Design review of a nanobody against an ABM domain-containing protein

The target was an ABM domain-containing protein from Planctomycetota, possibly a single domain of it.

Target sequence: MSVLSVFHIEVHPEQEKAFVADVLATFPIAQKQKGLKGAKAYVPVGEKYKYLLITEWESEKDIKNWMENPDHKKVIAKAGKYVKDHCIKRYSPK

Starting nanobody, numbered sequentially along the chain: EVQLVESGGGLVQAGGSLRLSCVASGIRFKQFILAWYRQPPGNERDWVATIWREFSNVADSVKGRFTVSRDNAKNTLYLQMNSLEPEDTATYYCWDGNTNIWGQGTLVTVSS

A model of the two together, with the target as the first chain:
């Protein structure tokens, strides 16, 4: 049963380029992680400096393993400087 | 069925340039997250470059030498490789993040 991790992010305007560059550099780490099914990114229509990141995983265990990955944690710790606000939720089919 | 086909690899001398292409069928790239990876002989697959919308990033080892771009009208992802070094010798793979699909690869050999 696949599980989605949905991450809404608002960044400081002056940090947008650095934020996106770091996000793009996390995909090598995610790609090596067991259970990744896909990754998509979106921007809201008519808004700036907000992003929607969606990753799809084979299981919730795979998401937990991803969140515990030491290399991913390093990128998350660095990314905190860019982020003005964020929200993350997990979704599964019923 | 979604397929990704890389091309443009070959033998080149150090200091030379190559441009790789990745053409998709069965899907339109649109604004997907797309990437290039490479696998040197006897080694693991390494990240090279990622592009999303107008944004891109490249691995430190190729910064200033490689550029990733795309042409949505041709459904094609590109990797421009300049100032090639023997260490760039690898099979280069295209990756589509939306479907998590890989191409079969194109071999680049850089001779000294």
């Amino acid at each position: 049963m696949s599980v989605l991790s949905v991450f809404h992010i608002e960044v400081h305007p002056e940090q947008e380029k650095a934020f996106v560059a770091d996000v793009l550099a996390t995909f090598p780490i995610a790609q090596k992680q067991k259970g990744l099914k896909g990754a998509k990114a979106y921007v809201p229509v008519g808004e700036k400096y907000k992003y929607l990141l969606i990753t799809e995983w084979e299981s919730e265990k795979d998401i937990k393993n991803w969140m515990e990955n030491p290399d991913h944690k390093k990128v998350i710790a660095k990314a905190g400087k860019y982020v003005k606000d964020h929200c993350i939720k997990r979704y599964s089919p019923k | 069925e979604v397929q990704l086909v890389e091309s443009g690899g070959g033998l080149v001398q150090a200091g030379g340039s190559l441009r790789l292409s990745c053409v998709a069928s069965g899907i339109r790239f649109k604004q997907f997250i797309l990437a290039w990876y490479r696998q040197p002989p006897g080694n693991e697959r390494d990240w090279v470059a990622t592009i999303w919308r107008e944004f891109s990033n490249v691995a430190d080892s190729v910064k200033g030498r490689f550029t990733v771009s795309r042409d949505n009208a041709k459904n094609t992802l590109y990797l421009q490789m300049n100032s090639l070094e023997p260490e760039d010798t690898a099979t280069y793979y295209c990756w589509d993040g939306n479907t998590n699909i890989w191409g079969q690869g194109t071999l680049v050999t850089v001779s000294s």

All structures and changes in binding described here were computed, and none was confirmed by measurement.

The first step was Phe32Lys + Ile33Val, in the binder's CDR1. Phe32 had no steady contact with the target, while Ile33 lay against target Phe27, Ala39, Lys40 and Ala41. Following these edits, predicted binding was essentially unaltered, and the starting design remained the current lead. Lys32 also found no partner, and the shorter Val33 reached only Phe27. A new backbone hydrogen bond between binder Asn98 and target Ala39 may have offset the lost packing.

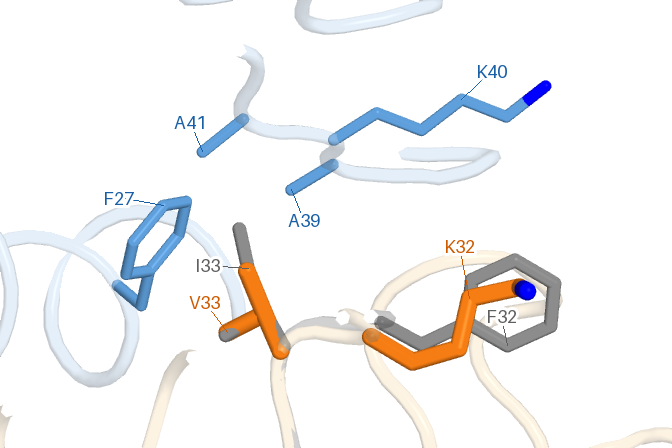
Phe32Lys + Ile33Val near target Phe27 and Ala39 to Ala41, with old side chains gray, new ones orange and target residues blue. Throughout, dashed lines are the polar contacts of just the one model drawn; only those that persist from model to model count as bonds in the text.

Asn98Arg + Asn100Leu changed CDR3. Asn98 had hydrogen-bonded to target Lys40, and Asn100 to target Gln31 and the Leu36 backbone. Once the pair was introduced, the modelled interaction weakened sharply, and it was dropped. No reliable bound structure emerged. Arginine may have been repelled by Lys40, though either edit could have been responsible.

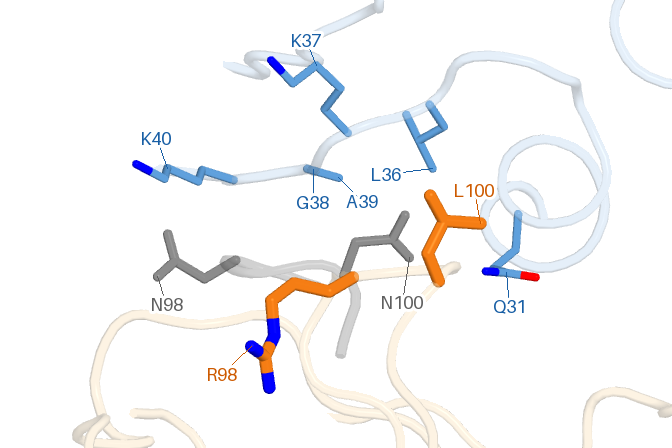
Asn98Arg + Asn100Leu overlaid on the earlier pose, near target Gln31 and Leu36 to Lys40.

Trp95His + Asn100Leu replaced the same hydrogen-bonding asparagine, along with a CDR3 tryptophan that rested on target Gln31. In this variant, the binder's predicted hold was stronger, and it became the current lead. His95 only grazed Gln31, but Leu100 settled against target Leu36, Lys37 and Gly38, and binder Asn98 gained hydrogen bonds to the target's Ala39 backbone. Leucine plausibly suited the nonpolar parts of that stretch. Its success here also pointed to Arg98 as the previous step's problem.

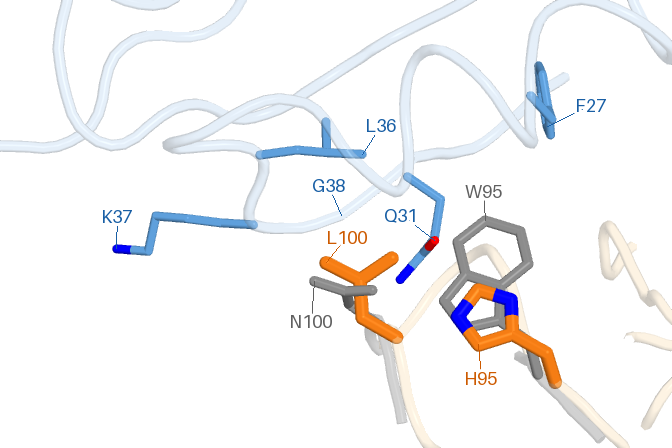
Trp95His + Asn100Leu beside target Phe27, Gln31 and Leu36 to Gly38.

Next came Trp52Ala + Gly97Lys. Trp52, in CDR2, covered the target's strand residues Ala41, Tyr42 and Tyr51, while Gly97, in CDR3, brushed target Gly38 and Ala39. The pair appeared to impair predicted binding severely and was not kept. The model could not place the binder with confidence. Losing the broad indole ring probably cost packing, and lysine brought positive charge toward a strand already carrying lysines.

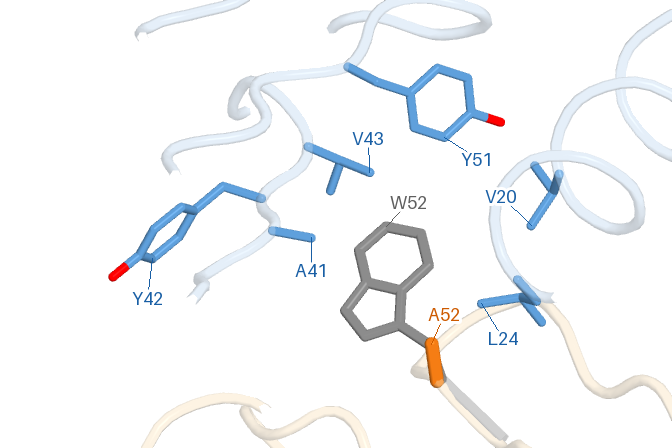
Trp52Ala overlaid on the earlier pose, near target Val20, Ala41, Tyr42 and Tyr51.

Ser56Leu + Asn57Tyr + Asn98Trp spanned CDR2 and CDR3. Ser56 lightly touched target Leu24, while Asn57 and Asn98 hydrogen-bonded to the backbones of target Ala21 and Ala39, respectively. Following these edits, computed binding was greatly reduced, and the current lead stood. The pose was uncertain, but trading small amides for bulky rings could have disturbed both backbone attachments.

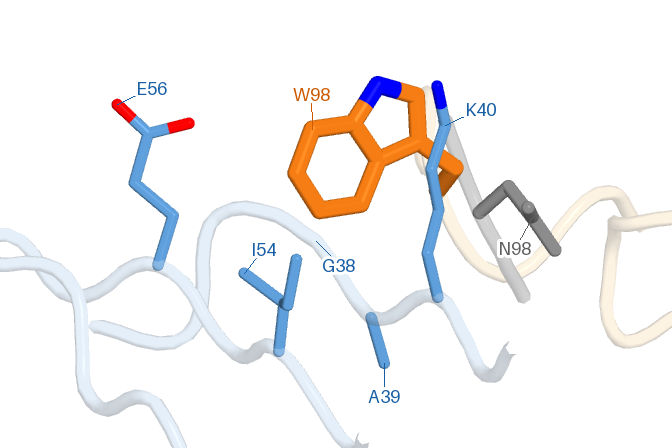
Asn98Trp with target Gly38, Ala39 and Lys40.

In Gln31Asn + Ser56Leu, both original residues sat at the margins: the binder's Gln31, in CDR1, skimmed target Ala41 and Tyr42, and Ser56 skimmed target Leu24. Once these edits were introduced, the predicted interaction strengthened, and both were carried forward. Asn31 hydrogen-bonded to the Ala41 backbone, and binder Phe55 gained packing on target Lys17, while Leu56 stayed peripheral. The shorter amide seemed better placed to meet the strand, although its contribution was not isolated.

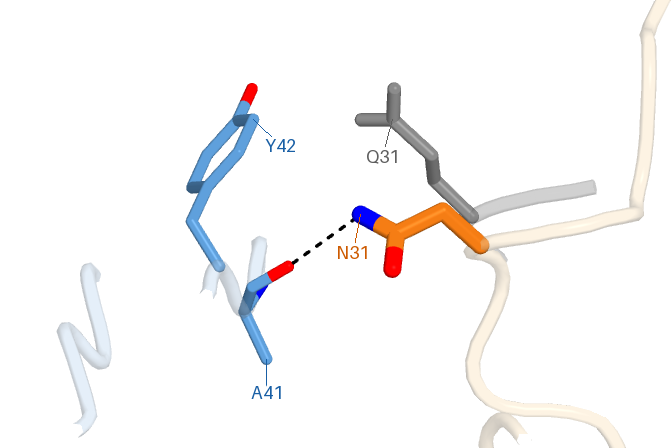
The binder's Gln31Asn edit beside target Ala41 and Tyr42.

Ile33Met + Asn57Val + Leu100Ser altered Ile33's packing on target Phe27, Asn57's bond to the target's Ala21 backbone, and Leu100's seat on target Leu36 to Gly38. In this variant, the modelled hold was much weaker, so it was set aside. Met33 and Val57 both reached target Leu24, but valine could not keep the hydrogen bond. Ser100 exchanged leucine's packing for a bond to the target's Lys37 backbone, and binder Asn31 lost its bond to target Ala41. The new contacts apparently did not repay those losses.

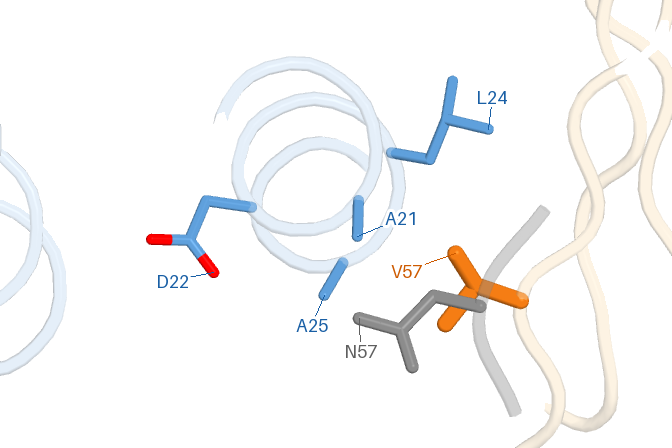
Asn57Val beside target Ala21, Asp22, Leu24 and Ala25.

Thr50Gln + Asn98Leu replaced a CDR2 threonine resting on target Leu24 and the asparagine bonded to the target's Ala39 backbone. The combination appeared to impair computed binding heavily and was discarded. It gave no dependable pose. Leucine resembles asparagine in size but has no side-chain hydrogen bonding, suggesting that position 98 needed more than a fitting shape, though the longer Gln50 could also have interfered.

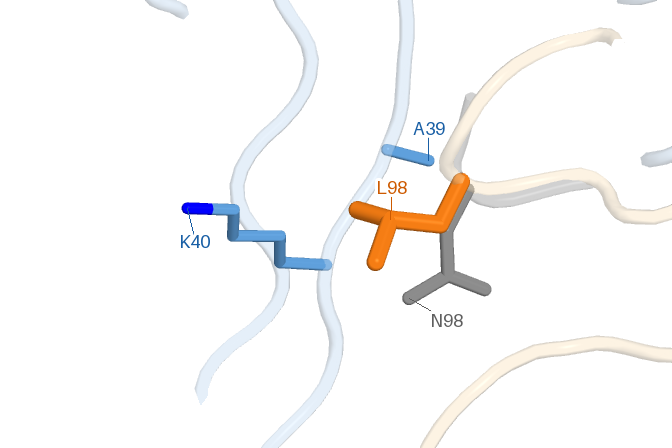
Asn98Leu overlaid on the earlier pose, beside target Ala39 and Lys40.

Thr50Trp + Trp52Met moved the tryptophan within CDR2. Thr50 had touched target Leu24, and Trp52 had bridged the target's helix, at Val20, and its strands, at Ala41, Tyr42 and Tyr51. Following the pair, predicted binding was steeply reduced, and the current lead was retained. The binder's placement became unreliable. A large ring may have crowded the helix at position 50, while flexible methionine was probably a poor substitute at 52.

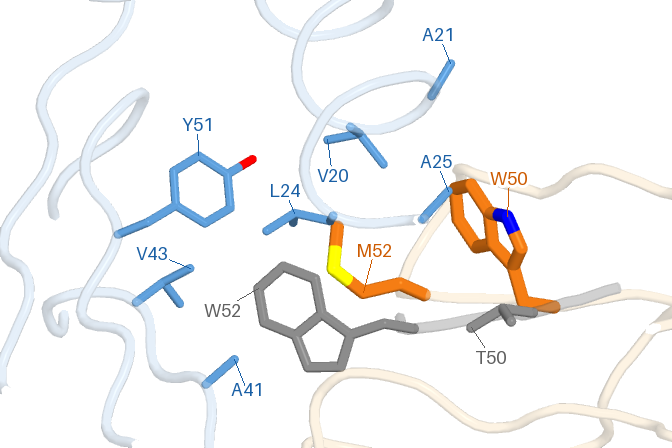
Thr50Trp + Trp52Met among target Val20, Ala21, Leu24, Ala41 and Tyr51.

Thr50Asp + Trp52Leu addressed the same contacts, with target Leu24 and with the patch from Val20 to Tyr51. Once these edits were introduced, the computed interaction weakened drastically, and neither was kept. Again no credible complex formed. Aspartate would put a charge against a nonpolar side chain, and leucine, though hydrophobic, would cover less surface than tryptophan.

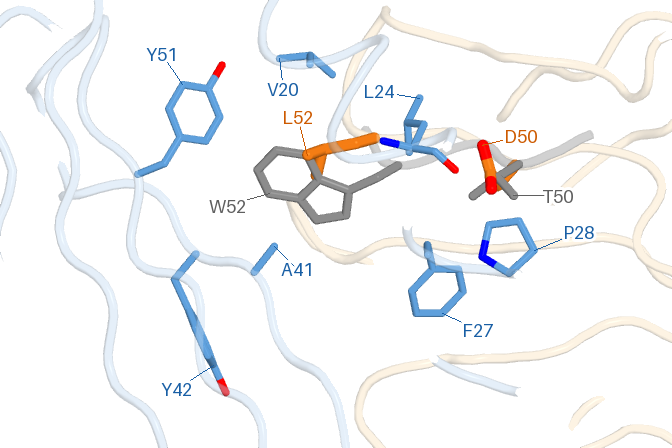
Thr50Asp + Trp52Leu among target Val20, Leu24, Phe27, Tyr42 and Tyr51.

Asn31Trp + Leu56Ile + Leu100Glu touched all three loops. Asn31 was bonded to the target's Ala41 backbone, Leu56 grazed target Ala21 and Leu24, and Leu100 lay on target Leu36 to Gly38. In this variant, the predicted hold was far weaker, leaving the current lead in place. With no trustworthy pose, the cause was unclear, but the nearby target Lys37 did not make glutamate enough to rescue the combination.

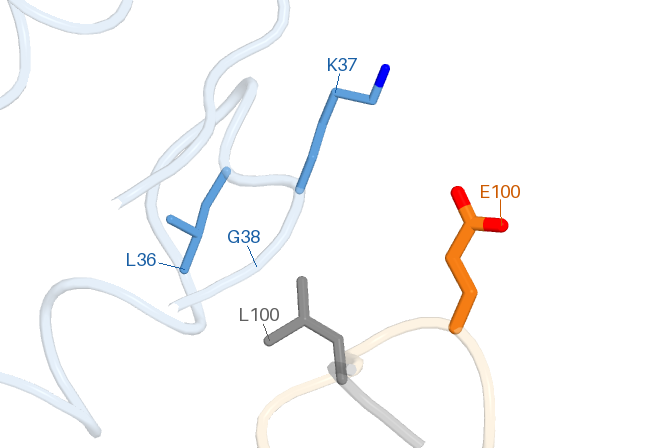
Leu100Glu overlaid on the earlier pose, beside target Leu36, Lys37 and Gly38.

Phe55Tyr + Asn98Ile added a hydroxyl to a CDR2 ring lying on target Glu16, Lys17 and Val20, and replaced the asparagine at target Ala39. The edits appeared to impair modelled binding greatly and were abandoned. The binding geometry was unresolved. Tyrosine was the milder substitution, so the loss of Asn98's amide was the likelier cause.

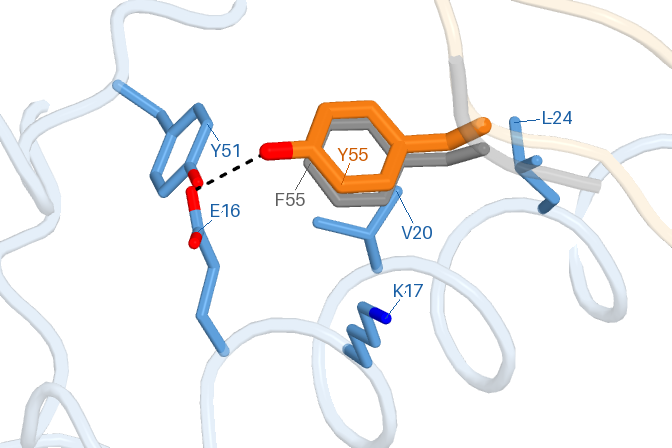
Phe55Tyr near target Glu16, Lys17, Val20, Leu24 and Tyr51.

Asn31Asp + Leu100Pro changed the residue bonded to the target's Ala41 backbone and the one covering target Leu36 to Gly38. Following these edits, predicted binding was reduced, and the current lead stayed. Asp31, whose side chain cannot donate a hydrogen bond, only brushed Ala41, and Pro100 touched just Lys37. Binder Ile33 gained packing, but Asn98 lost its grip on target Ala39, perhaps because proline constrained the CDR3 backbone.

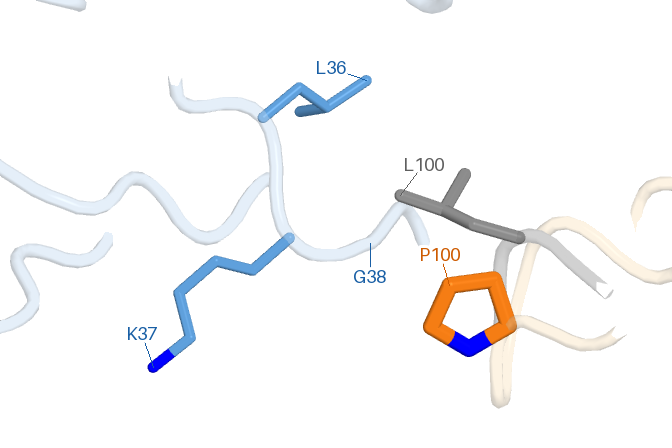
Leu100Pro beside target Leu36, Lys37 and Gly38.

Trp52Ser + Leu56Ile + Asn98Trp involved the ring bridging target Val20 and the strands, the leucine grazing target Ala21 and Leu24, and the asparagine bonded to target Ala39. Once they were introduced, the modelled interaction weakened profoundly, and the variant was dropped. No convincing pose remained, probably because CDR2 and CDR3 had each lost an anchor.

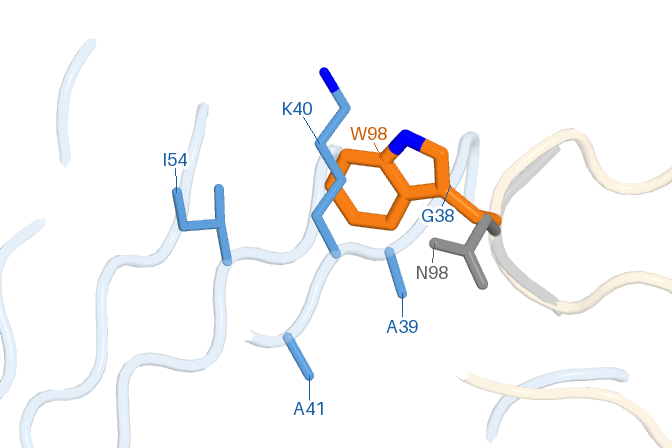
Asn98Trp overlaid on the earlier pose, near target Gly38 to Ala41.

Asn98Leu + Leu100Tyr replaced the CDR3 residues that bonded to target Ala39 and rested on target Leu36 to Gly38. In this variant, the computed hold was much weaker, and it was not carried forward. The complex could not be modelled reliably. Earlier replacements of Asn98 cast suspicion on Leu98, leaving the value of Tyr100 open.

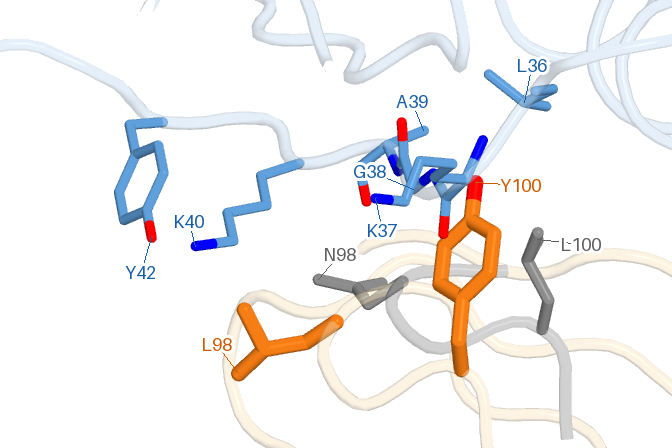
Asn98Leu + Leu100Tyr near target Leu36 to Lys40 and Tyr42.

Leu56Ser + Gly97Phe + Leu100Tyr followed. Leu56 had little contact with target Ala21 and Leu24, Gly97 skimmed target Gly38 and Ala39, and Leu100 covered target Leu36 to Gly38. The combination appeared to improve predicted binding and became the current lead. Phe97 nestled against target Phe27, Gln31 and Leu36 while making a backbone hydrogen bond with Ala39. Tyr100 extended its packing to target Gln31, and the restored Ser56 remained marginal. The phenyl ring probably filled space between helix and strand that glycine had left empty, though the credit could not be separated.

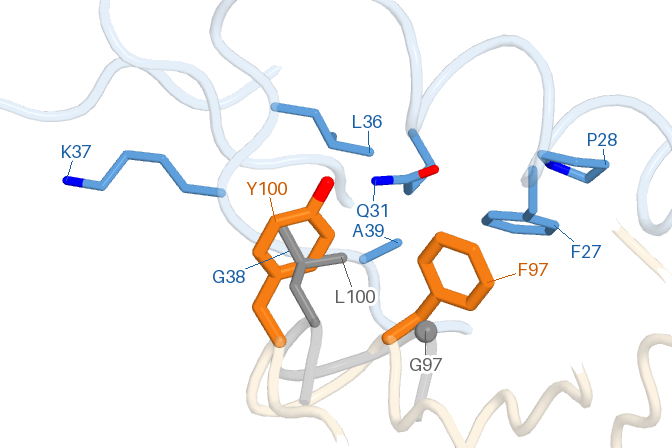
Gly97Phe + Leu100Tyr against target Phe27, Pro28, Gln31 and Leu36 to Ala39.

Arg53Thr + Tyr100Leu shortened a CDR2 residue touching target Val43 and the ring lying on target Gln31 and Leu36 to Gly38. Following these edits, computed binding was enhanced, and the variant took over as the current lead. Thr53 had no steady contact, and Leu100 gave up Gln31. However, binder His95 now packed on target Gln31, Phe97 reached target Pro28, and Asn98 regained a hydrogen bond to the target's Ala39 backbone. The smaller leucine may have let CDR3 seat better, but the contacts did not explain any benefit from Thr53.

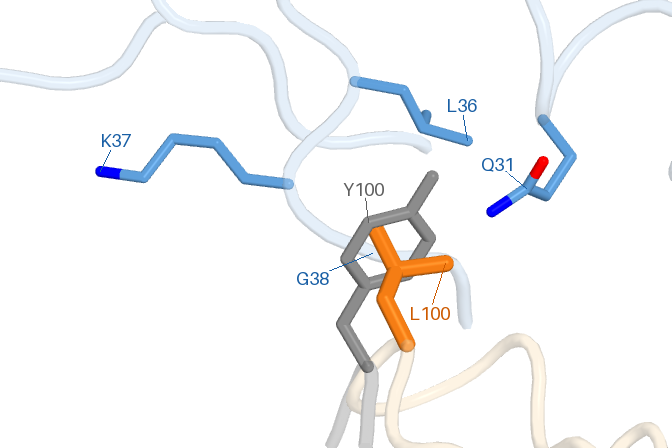
Tyr100Leu beside target Gln31, Leu36, Lys37 and Gly38.

Asn98Trp + Leu100Phe put aromatic rings where Asn98 had bonded to the target's Ala39 backbone and Leu100 had covered target Leu36 to Gly38. Once they were introduced, the predicted interaction weakened markedly, and the current lead was kept. Trp98 lay on target Lys40 and Tyr42, and Phe100 added target Gln31, but the Ala39 bond from position 98 vanished and binder Phe97 left target Pro28. Broader packing apparently could not replace that arrangement.

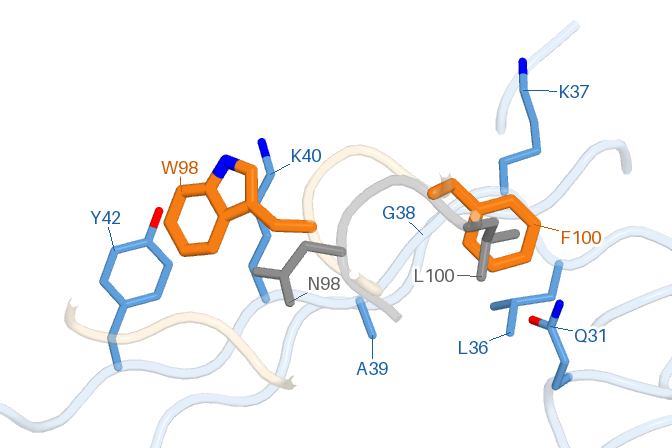
Asn98Trp + Leu100Phe against target Gln31, Leu36 to Lys40 and Tyr42.

The best design overall was the one reached with Arg53Thr + Tyr100Leu. It differed from the start by Gln31Asn + Arg53Thr + Trp95His + Gly97Phe + Asn100Leu and was predicted to bind far better, with a confidently modelled interface.

Final sequence: EVQLVESGGGLVQAGGSLRLSCVASGIRFKNFILAWYRQPPGNERDWVATIWTEFSNVADSVKGRFTVSRDNAKNTLYLQMNSLEPEDTATYYCHDFNTLIWGQGTLVTVSS

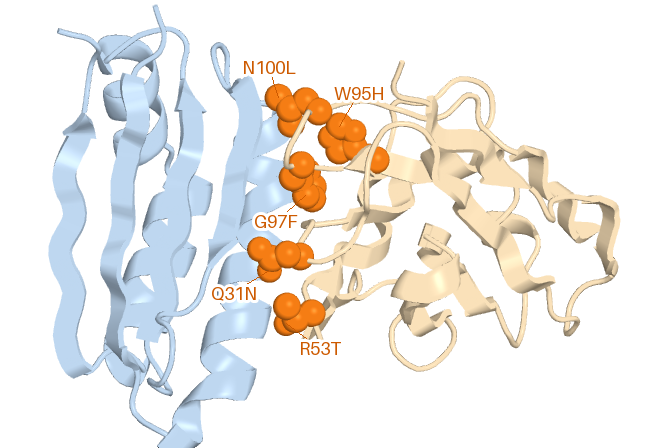
The whole final complex, with the target pale blue, the binder pale orange and side chains that differ from the start as orange spheres.

Taken together, the predictions favored small amides facing the target's backbone: binder Asn31 at Ala41, Asn57 at Ala21 and Asn98 at Ala39. Around these, they favored nonpolar packing. In CDR3, that meant Phe97 against target Phe27, Pro28 and Gln31, and a medium-sized Leu100 on target Leu36 to Gly38, with His95 also meeting Gln31. In CDR2, it meant the broad Trp52 across target Val20, Ala41 and Tyr51, a compact Thr50 on Leu24, and Phe55 on Glu16, Lys17 and Val20. Binder Ile33 on target Phe27 and framework Trp47 on target Ala25 and Pro28 completed the interface, while binder positions 32, 53 and 56 made little contact.

The predictions disfavored replacing Asn98 with arginine or a hydrophobic residue, shrinking Trp52, enlarging or charging Thr50, removing the amides at 31 and 57, and placing serine, glutamate or proline at 100. Every edit was made alongside others, so these preferences remained inferences, best supported at positions 98 and 52, where varied replacements all fared badly.